# Side-chain preferences of a minibinder against a mycobacterial Imm61 family immunity protein

## The starting design

The starting design was a helical minibinder of 91 residues, modelled against an Imm61 family immunity protein from Mycobacterium. Nothing described here was made or assayed; all structures and binding effects are computational predictions.

Target sequence: MPQLCSSAIGLSSESRGWAQAANYTWTNDEAGNLVLSSAVGGSTRYYIRARGRYRIELRESFAPHQSSRLKLFVSDAGVLERHLISLLGEEIREDLDLPYLDLAFAESDLADGFALDDYVNGHRVLRLNDVGPVAAAPDRQLSLVTLVPLSHFLSWTVADLKRSFLSLTGAPVLRGRFYAPAPPPRWLAAPE

Starting binder sequence: MKSLEILELIIIIEEVEELIEKAKTQNTMDIAKDFYEIVEKHKDSPVGEELESYYYSLMELARYGARRSSLLKLLRALEQLVKEVLEELKA

Predicted complex (target, then binder):
């Protein structure tokens, strides 16, 4: 269970390496949040806080005096990790002068097996069929920008996501301007 | 009459799409200034209030040196909003 204390929440080795590649460092703040701070002259900070059983909060600020703003609630660390890989991956791409990835985010672009609730009470919920809510994001339009790509990322390994964000075109996650089908499960299913 | 509003929304979408392409490579503060011209040109349109709101958000991003991807996400969200309003008017 995630904990709200000064050292209870840490990044996985995969996420820490990626954050380092994006020139972020990590600490804990006075409230026990995990804090990712840009090391290269921006003031951007990301705050990661356990908010209860099966709920992790991601917040963002752009200035030292600015209150943080909610970006995302997620059901578990695996969902958060995939979002962070994409979020920091976009920054890595900018640092490397790779082309911007035009990730589709219309409701019709949602990955198979997921559903979006209507935008209500200031947020939108992404559900995985047979599981339930996996993420929620604020803002009527920005929630789609966040949640629709996330629905695709959840079917890929962290390694594949990292490879995608380092490739010129976004492969393997993207094929052209479209999301590619997810790879087959590691355990081999019957071909039918 | 909805036909003039529909035409104006189509123009706004085209101008925002052009700005999004510029934003992929150009200085973010210059993009914010270019967006202000779109806002002023269309302040009386059906999306005038939304344009102003997005301008304040986009200027905040540019002022604080937020990453280009944040600015692009905001502009692409605005484009989608305008497209939704356009579809509602055509219904």
């Amino acid at each position: 269970m995630p904990q709200l204390c000064s050292s209870a929440i840490g990044l996985s080795s995969e996420s820490r390496g990626w954050a380092q590649a994006a020139n972020y460092t990590w600490t804990n703040d006075e409230a026990g949040n995990l804090v990712l701070s840009s090391a290269v002259g921006g003031s951007t900070r990301y705050y990661i806080r356990a908010r209860g059983r099966y709920r992790i909060e991601l917040r963002e600020s752009f200035a030292p005096h600015q209150s943080s703003r909610l970006k995302l609630f997620v059901s578990d660390a695996g969902v958060l990790e995939r979002h962070l890989i994409s979020l920091l991956g976009e920054e890595i791409r900018e640092d490397l002068d790779l082309p911007y990835l035009d990730l589709a985010f219309a409701e019709s672009d949602l990955a198979d097996g997921f559903a979006l609730d209507d935008y209500v009470n200031g947020h939108r919920v992404l559900r995985l069929n047979d599981v339930g809510p996996v993420a929620a994001a604020p803002d009527r339009q920005l929630s789609l920008v966040t949640l629709v790509p996330l629905s695709h990322f959840l079917s890929w390994t962290v390694a594949d996501l990292k490879r995608s964000f380092l490739s010129l075109t976004g492969a393997p996650v993207l094929r052209g301007r479209f999301y590619a089908p997810a790879p087959p499960p590691r355990w081999l299913a019957a071909p039918e | 009459m909805k036909s003039l509003e529909i035409l104006e929304l189509i123009i706004i979408i085209e101008e925002v799409e052009e700005l999004i392409e510029k934003a992929k490579t150009q200085n973010t503060m210059d993009i914010a200034k270019d967006f202000y011209e779109i806002v002023e040109k269309h302040k009386d349109s059906p999306v005038g209030e939304e344009l102003e709101s997005y301008y304040y958000s986009l200027m905040e991003l540019a002022r604080y040196g937020a990453r280009r991807s944040s600015l692009l996400k905001l502009l692409r969200a605005l484009e989608q909003l305008v497209k939704e309003v356009l579809e509602e008017l055509k219904a």

The binder engaged the target mainly through helix 4 and the preceding loop. Its Arg67, Arg68 and Lys73 formed salt bridges with an acidic patch comprising target Glu90, Glu91, Glu94 and Asp95. Further along helix 4, Leu72, Arg76 and Gln80 met a loop bearing target Tyr100 and Phe105, while Ala77, Leu81 and Glu84 reached target Gln141. Helix 3 ended against target Phe62, and Lys24 in helix 1 paired with target Asp102.

Each variant was built from, and compared with, the best design so far, termed the reference. Mutations always refer to the binder, and target residues are marked as such.

## The acidic patch and the Tyr100–Phe105 loop

Against the reference, Arg67Lys + Arg76Ser lost heavily on predicted affinity. Arg67 had formed salt bridges with target Glu91, Glu94 and Asp95 and a hydrogen bond to the Glu91 backbone; of these bonds, lysine kept only the Asp95 bridge. Arg76 had spanned target Tyr100, Asp102, Leu103 and Phe105, whereas the short serine reached Phe105 alone. Both sites lost contacts, so either could have contributed.

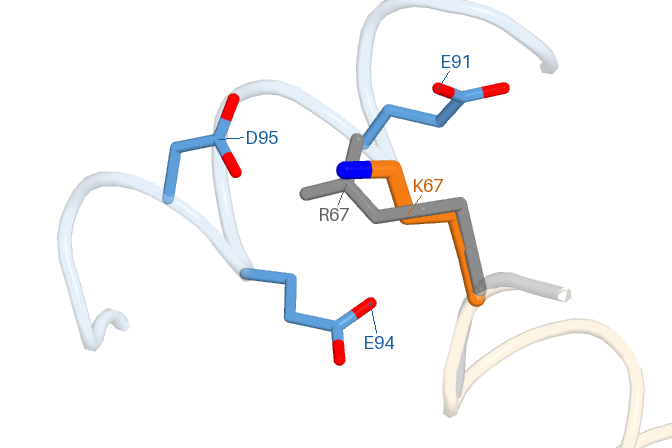
Arg67Lys beside target Glu91, Glu94 and Asp95, with the old side chain in gray, the new in orange and target residues in blue. In every panel, a dashed line is a polar contact in that particular model; the description keeps to bonds found in a majority of the models.

The model suggested that Arg67Gln + Leu72Pro left affinity far lower than before. No reliable bound arrangement emerged, so the new contacts could not be read. Glutamine removed a charge facing the acidic patch, and proline, lacking a backbone amide hydrogen, may have distorted helix 4 where Leu72 had met target Tyr100.

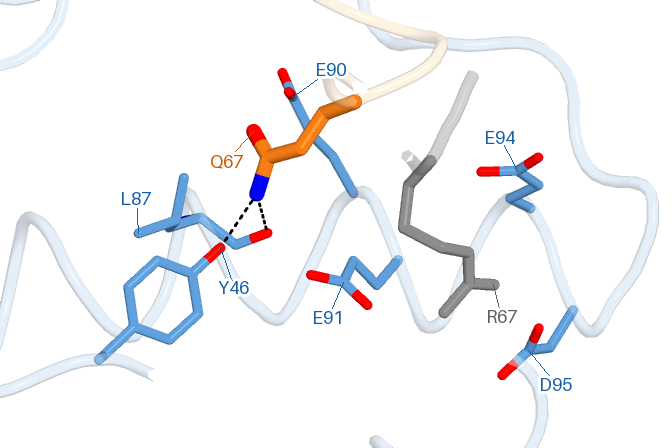
Arg67Gln with target Glu90, Glu91, Glu94 and Asp95.

Computationally, the binder carrying Arg76Lys + Gln80Leu bound more favorably than the reference, and it took over that role. Lys76 retained the hydrogen bond to target Tyr100 and contact with Phe105, but gave up Asp102 and Leu103. Gln80 had touched only target Phe105, whereas leucine also reached Gln141 and Leu144. This wider nonpolar contact plausibly outweighed the losses and a new closeness between binder Glu21 and the like-charged target Asp102, although neither mutation was examined alone.

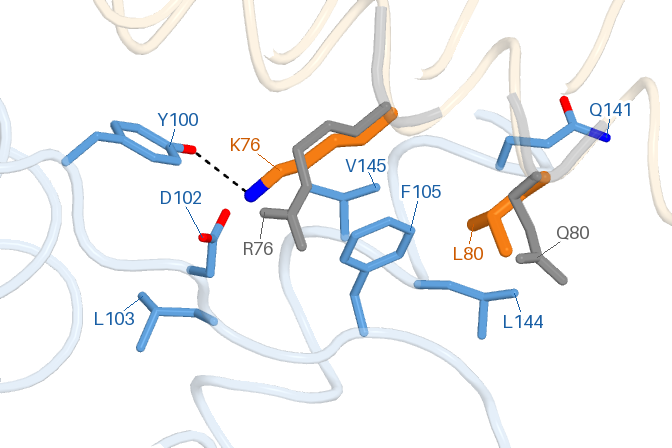
Arg76Lys + Gln80Leu among target Tyr100, Phe105, Gln141 and Leu144.

## The flanks at target Gln141 and Phe62

For Leu81Phe + Glu84Tyr, predicted affinity declined from the reference. Phenylalanine lay against target Gln141 much as leucine had, while Tyr84 gave up the glutamate's hydrogen bond to that residue and found no stable partner. The added aromatic bulk apparently offered nothing to replace the polar bond.

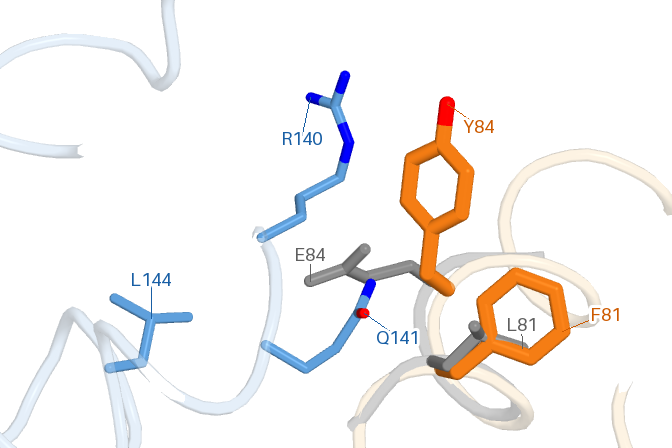
Leu81Phe + Glu84Tyr near target Arg140, Gln141 and Leu144.

The Ala66Val + Ser69Gln variant also lost to the reference on computed affinity. Position 66 still touched target Phe62, and position 69 target Glu90. The contacts therefore did not explain the decline, though larger side chains may have fitted poorly where the loop entered helix 4.

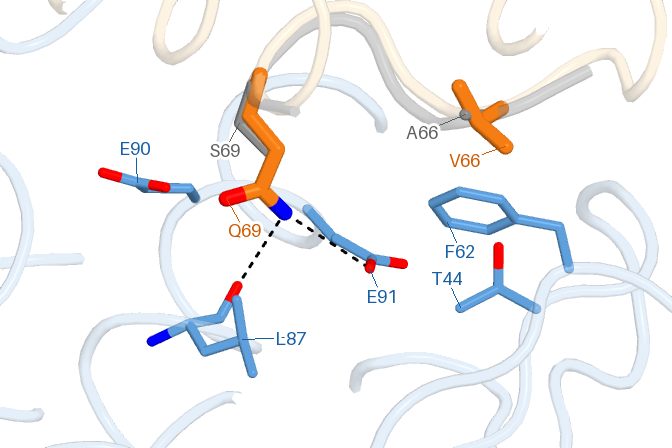
Ala66Val + Ser69Gln with target Phe62 and Glu90.

Leu61Tyr + Lys76Arg left modelled affinity lower than before. Tyrosine met target Phe62, as leucine had. The restored arginine did not recover its original network: it touched only target Phe105, forfeiting the lysine's hydrogen bond to Tyr100. Binder Ser69 also left target Glu90, and relief of the Glu21 charge clash evidently did not compensate.

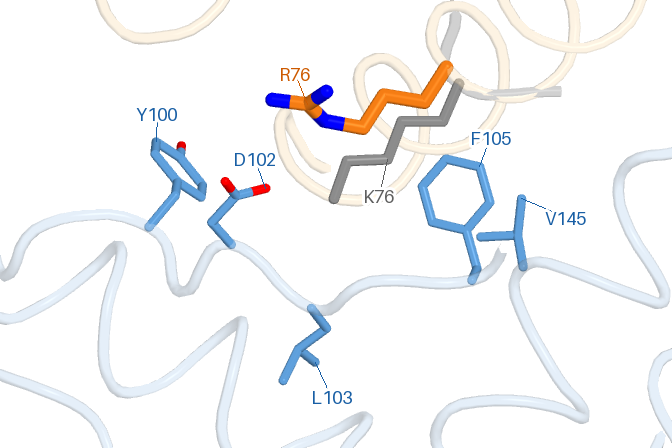
Lys76Arg with target Tyr100, Asp102 and Phe105.

## Target Tyr100 and the neighboring charges

The binder carrying Glu60Ala + Leu72Asn was computed to bind far less favorably than the reference. Alanine abolished the hydrogen bond to target Gln66 and the salt bridge to target Arg69. Asn72 stayed against target Tyr100, but offered the ring a polar amide in place of hydrocarbon. Binder Arg68 and Ser69 gained contacts with that tyrosine while Lys76 stopped resting against it, suggesting a shifted fit.

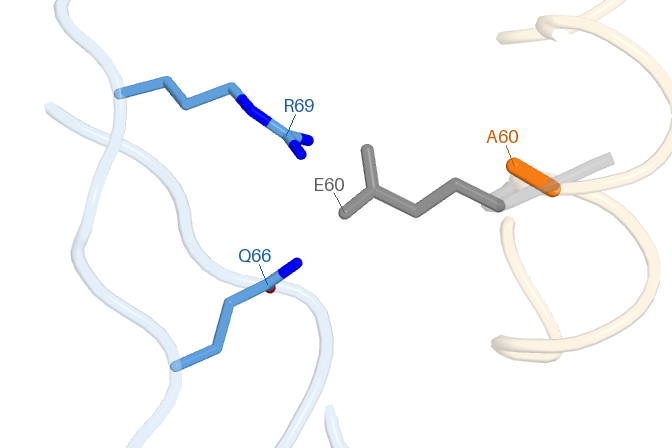
Glu60Ala with target Gln66 and Arg69.

With Leu72Glu + Glu84Asp, predicted affinity fell below that of the reference. Glu72 still touched target Tyr100 but brought a negative charge close to target Glu90, probably a repulsive arrangement. Asp84, one methylene shorter than glutamate, only grazed target Gln141 and lost the hydrogen bond. Binder Glu60 also lost both of its polar partners.

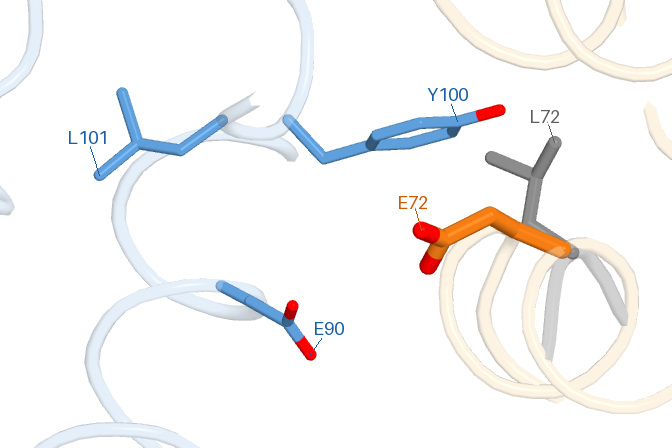
Leu72Glu with target Glu90, Tyr100 and Leu101.

Against the reference, Tyr54Lys + Ala77Lys lost on predicted affinity. Tyr54 had only brushed target Gln141, and its replacement made no lasting contact. Lys77 kept the alanine's contacts with target Gln141 and Leu142 and added a salt bridge to Asp139. However, binder Ala66, Lys73 and Lys76 lost contacts with target Phe62, Val145 and Tyr100, respectively, and Lys73 approached target Lys71. The longer side chain may have gained its bridge by displacing helix 4.

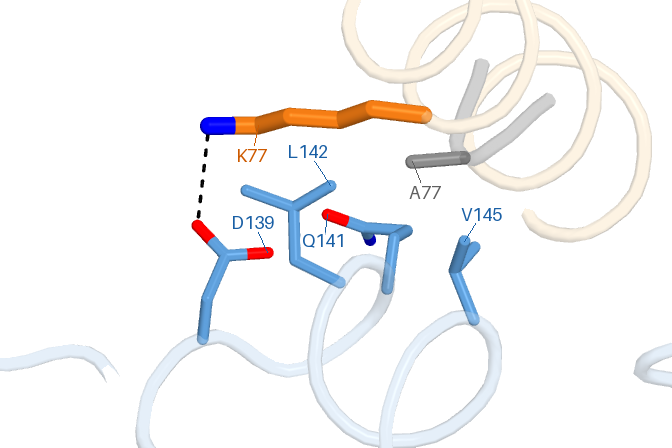
Ala77Lys with target Asp139, Gln141, Leu142 and Val145.

The model suggested that Ser70Asp + Lys73Arg reduced affinity. Asp70 kept the serine's contact with target Phe62 but lay near the acidic target Glu60. Arg73 remained against target Val145, yet lost the salt bridge to Glu90 and approached the basic Lys71. Each mutation thus created a like-charge pairing, which new hydrogen bonds from binder Arg67 to target Tyr24 and Tyr46 apparently failed to offset.

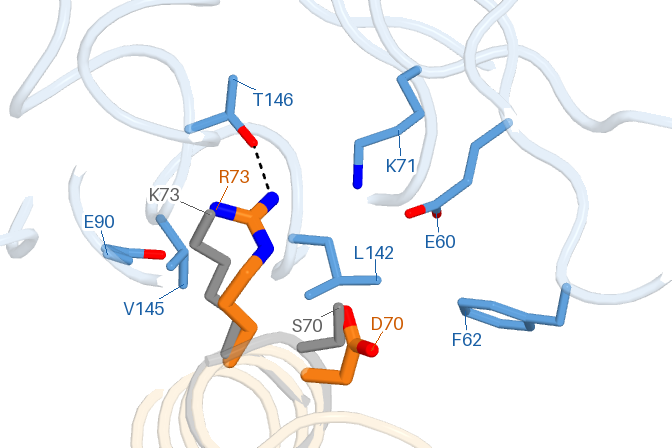
Ser70Asp + Lys73Arg with target Glu60, Phe62, Lys71, Glu90 and Val145.

Computationally, Ser70Thr + Leu72Tyr bound much less favorably than the reference. Both positions kept their partners, target Phe62 and Tyr100. Binder Ser69, however, moved from target Glu90 toward Glu94 and Tyr100, and binder Glu60 lost its bond to target Gln66. Extra bulk may have reseated the helix, although these changes did not clearly account for so large a loss.

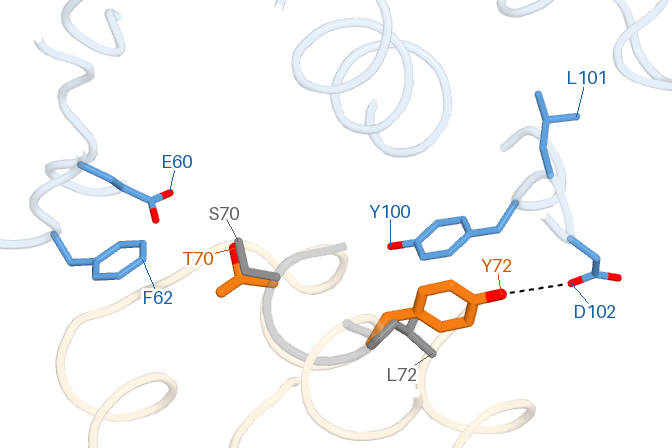
Ser70Thr + Leu72Tyr with target Phe62 and Tyr100.

For Leu72Ile + Val85Ala, predicted affinity improved, and this variant became the reference. Isoleucine preserved an aliphatic contact of the same size with target Tyr100, while neither residue at position 85 engaged the target steadily. Binder Tyr64 gained a backbone-to-backbone hydrogen bond with target Ser43, and Arg67 settled against target Glu94; the Glu60 salt bridge was lost, and Lys76 no longer rested on the tyrosine. A subtle change in seating was a plausible cause, but could not be assigned to either mutation.

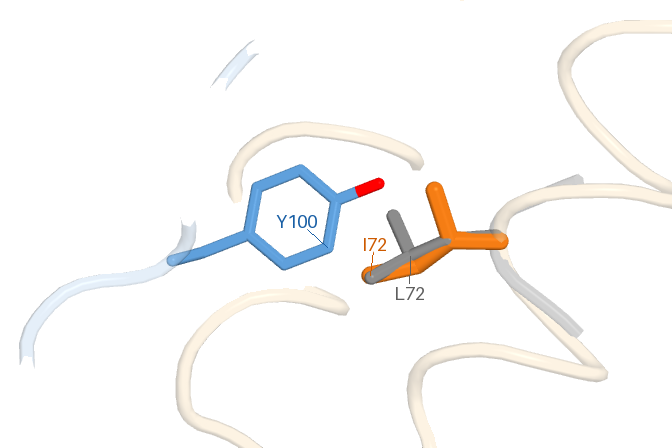
Leu72Ile against target Tyr100.

## Along helices 3 and 4

The Leu81Thr + Glu84Thr variant lost to the new reference on computed affinity. Both threonines made only marginal contact with target Gln141, replacing the leucine's packing and the glutamate's hydrogen bond, and binder Tyr64 lost its bond to target Ser43. These short side chains seemed to lack the necessary reach.

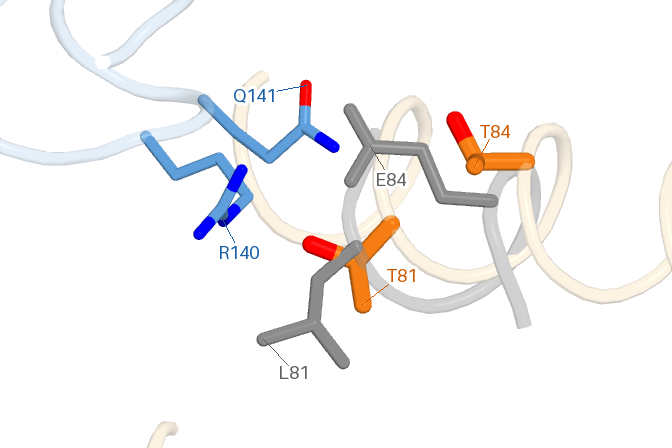
Leu81Thr + Glu84Thr near target Arg140 and Gln141.

Tyr64Ala + Lys73His left modelled affinity about where it was, and the reference was retained. Ala64 exchanged the ring's contacts with target Ala63 and Pro64 for one with Phe62, but kept the Ser43 hydrogen bond, which involved only backbone atoms. His73 replaced the salt bridge to target Glu90 with a hydrogen bond and still touched Val145. Binder Glu60 regained its salt bridge, which may have masked small losses.

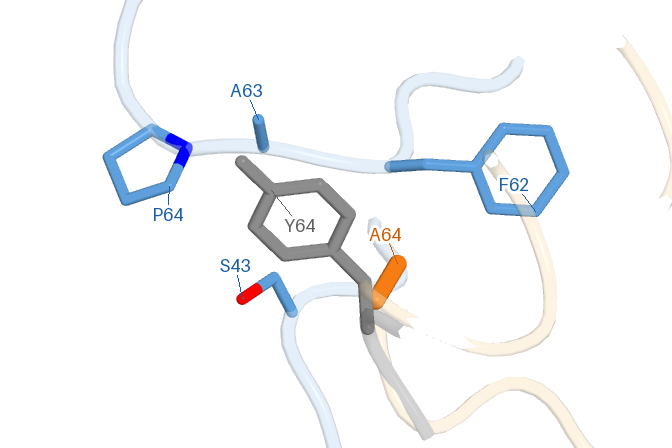
Tyr64Ala with target Ser43, Phe62, Ala63 and Pro64.

The binder carrying Ser57Tyr + Lys73His was computed to bind comparably to the reference, which again stood. Ser57 had lacked a steady partner, whereas tyrosine lay against target Arg69 and hydrogen-bonded to it. His73 once more bonded to target Glu90 and touched Val145. Either the added contact was worth little or it balanced a cost of the histidine.

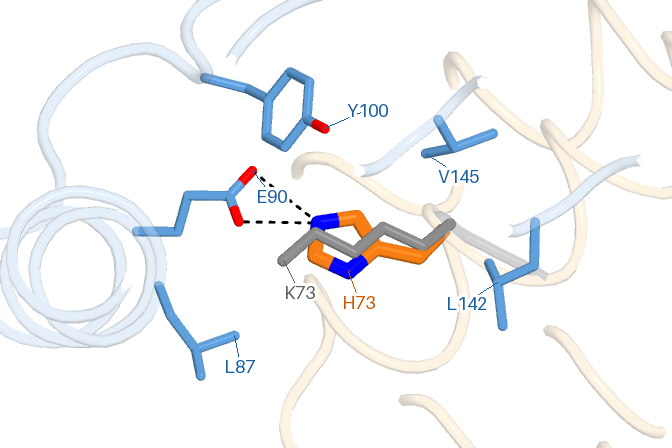
Lys73His with target Glu90, Leu142 and Val145.

With Arg68Glu + Leu80Tyr, predicted affinity declined steeply, and the binder could not be placed reliably on the target. Arg68 had formed a salt bridge with target Glu94, which a glutamate would be expected to repel. Tyrosine may also have been too large for the leucine's place among target Phe105, Gln141 and Leu144.

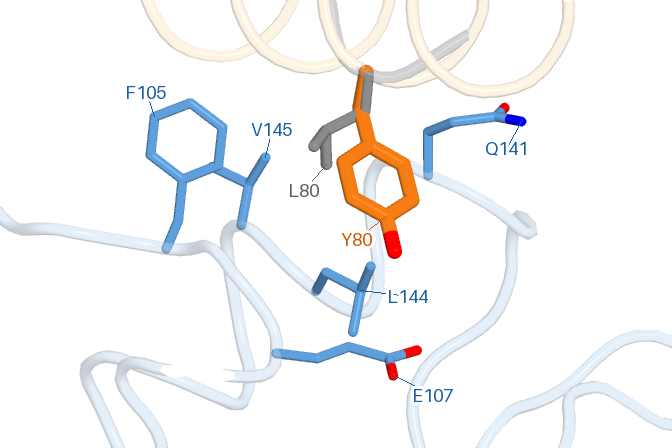
Leu80Tyr, with the variant superimposed on the earlier design's pose, near target Phe105, Gln141 and Leu144.

Against the reference, Arg67Lys + Lys73His tied on predicted affinity and was not carried forward. Lys67 lay against target Glu91 and Glu94 but, of the arginine's salt bridges, kept only that to Asp95; His73 behaved as before. The arginine's full network therefore seemed dispensable here. This pointed to Arg76Ser as the likelier cause of the first variant's large loss, although the backgrounds differed.

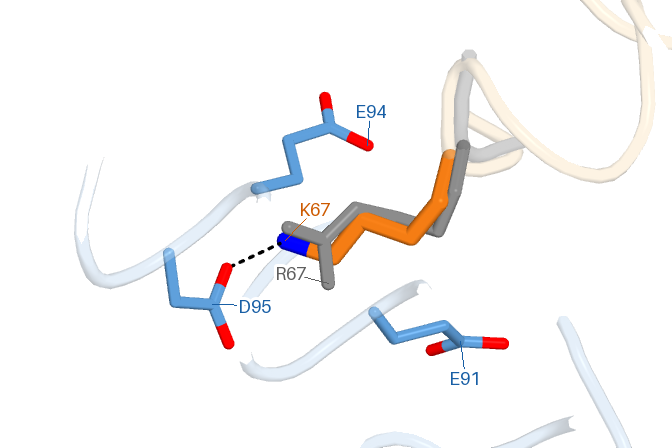
Arg67Lys with target Glu91, Glu94 and Asp95.

## The resulting interface

The best design carried Leu72Ile + Arg76Lys + Gln80Leu + Val85Ala. Its predicted binding was far better than that of the starting design, and its interface was modelled with confidence.

Final binder sequence: MKSLEILELIIIIEEVEELIEKAKTQNTMDIAKDFYEIVEKHKDSPVGEELESYYYSLMELARYGARRSSLIKLLKALELLVKEALEELKA

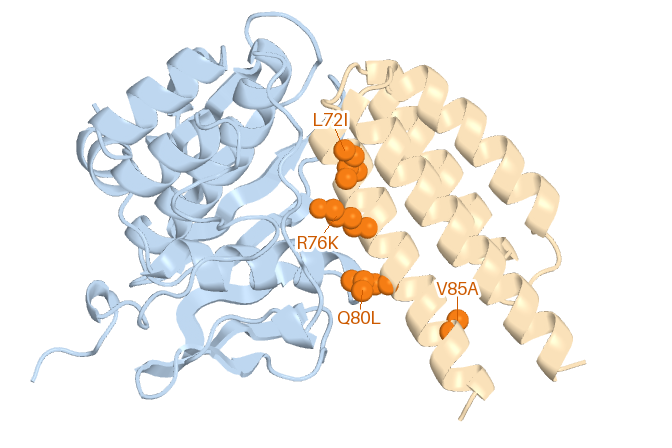
The final complex, with the target in pale blue, the binder in pale orange and side chains that differ from the start as orange spheres.

Because mutations came in pairs, the preferences of individual positions remained inferences. The predictions favored a binder anchored by helix 4 and its preceding loop, with positive charge at 67 and 68 facing the target's acidic patch. Arginine or lysine served at 67, and lysine or histidine at 73, where both could bond to target Glu90 while touching Val145. Target Tyr100 was best matched by a medium-sized aliphatic residue at 72 and a long hydrogen-bond donor, here lysine, at 76. Leucine at 80 suited target Phe105 and Leu144, while Leu81 and Glu84 supplied packing and a hydrogen bond at target Gln141.

The predictions also favored keeping positions 66, 69, 70 and 77 small, whereas the side chains at 57 and 64 appeared more permissive. They weighed against acidic residues at 68, 70 or 72, against proline, polar or aromatic replacements at 72, against tyrosine at 80, and against shortening the side chains at 81 and 84 or cutting 76 back to serine.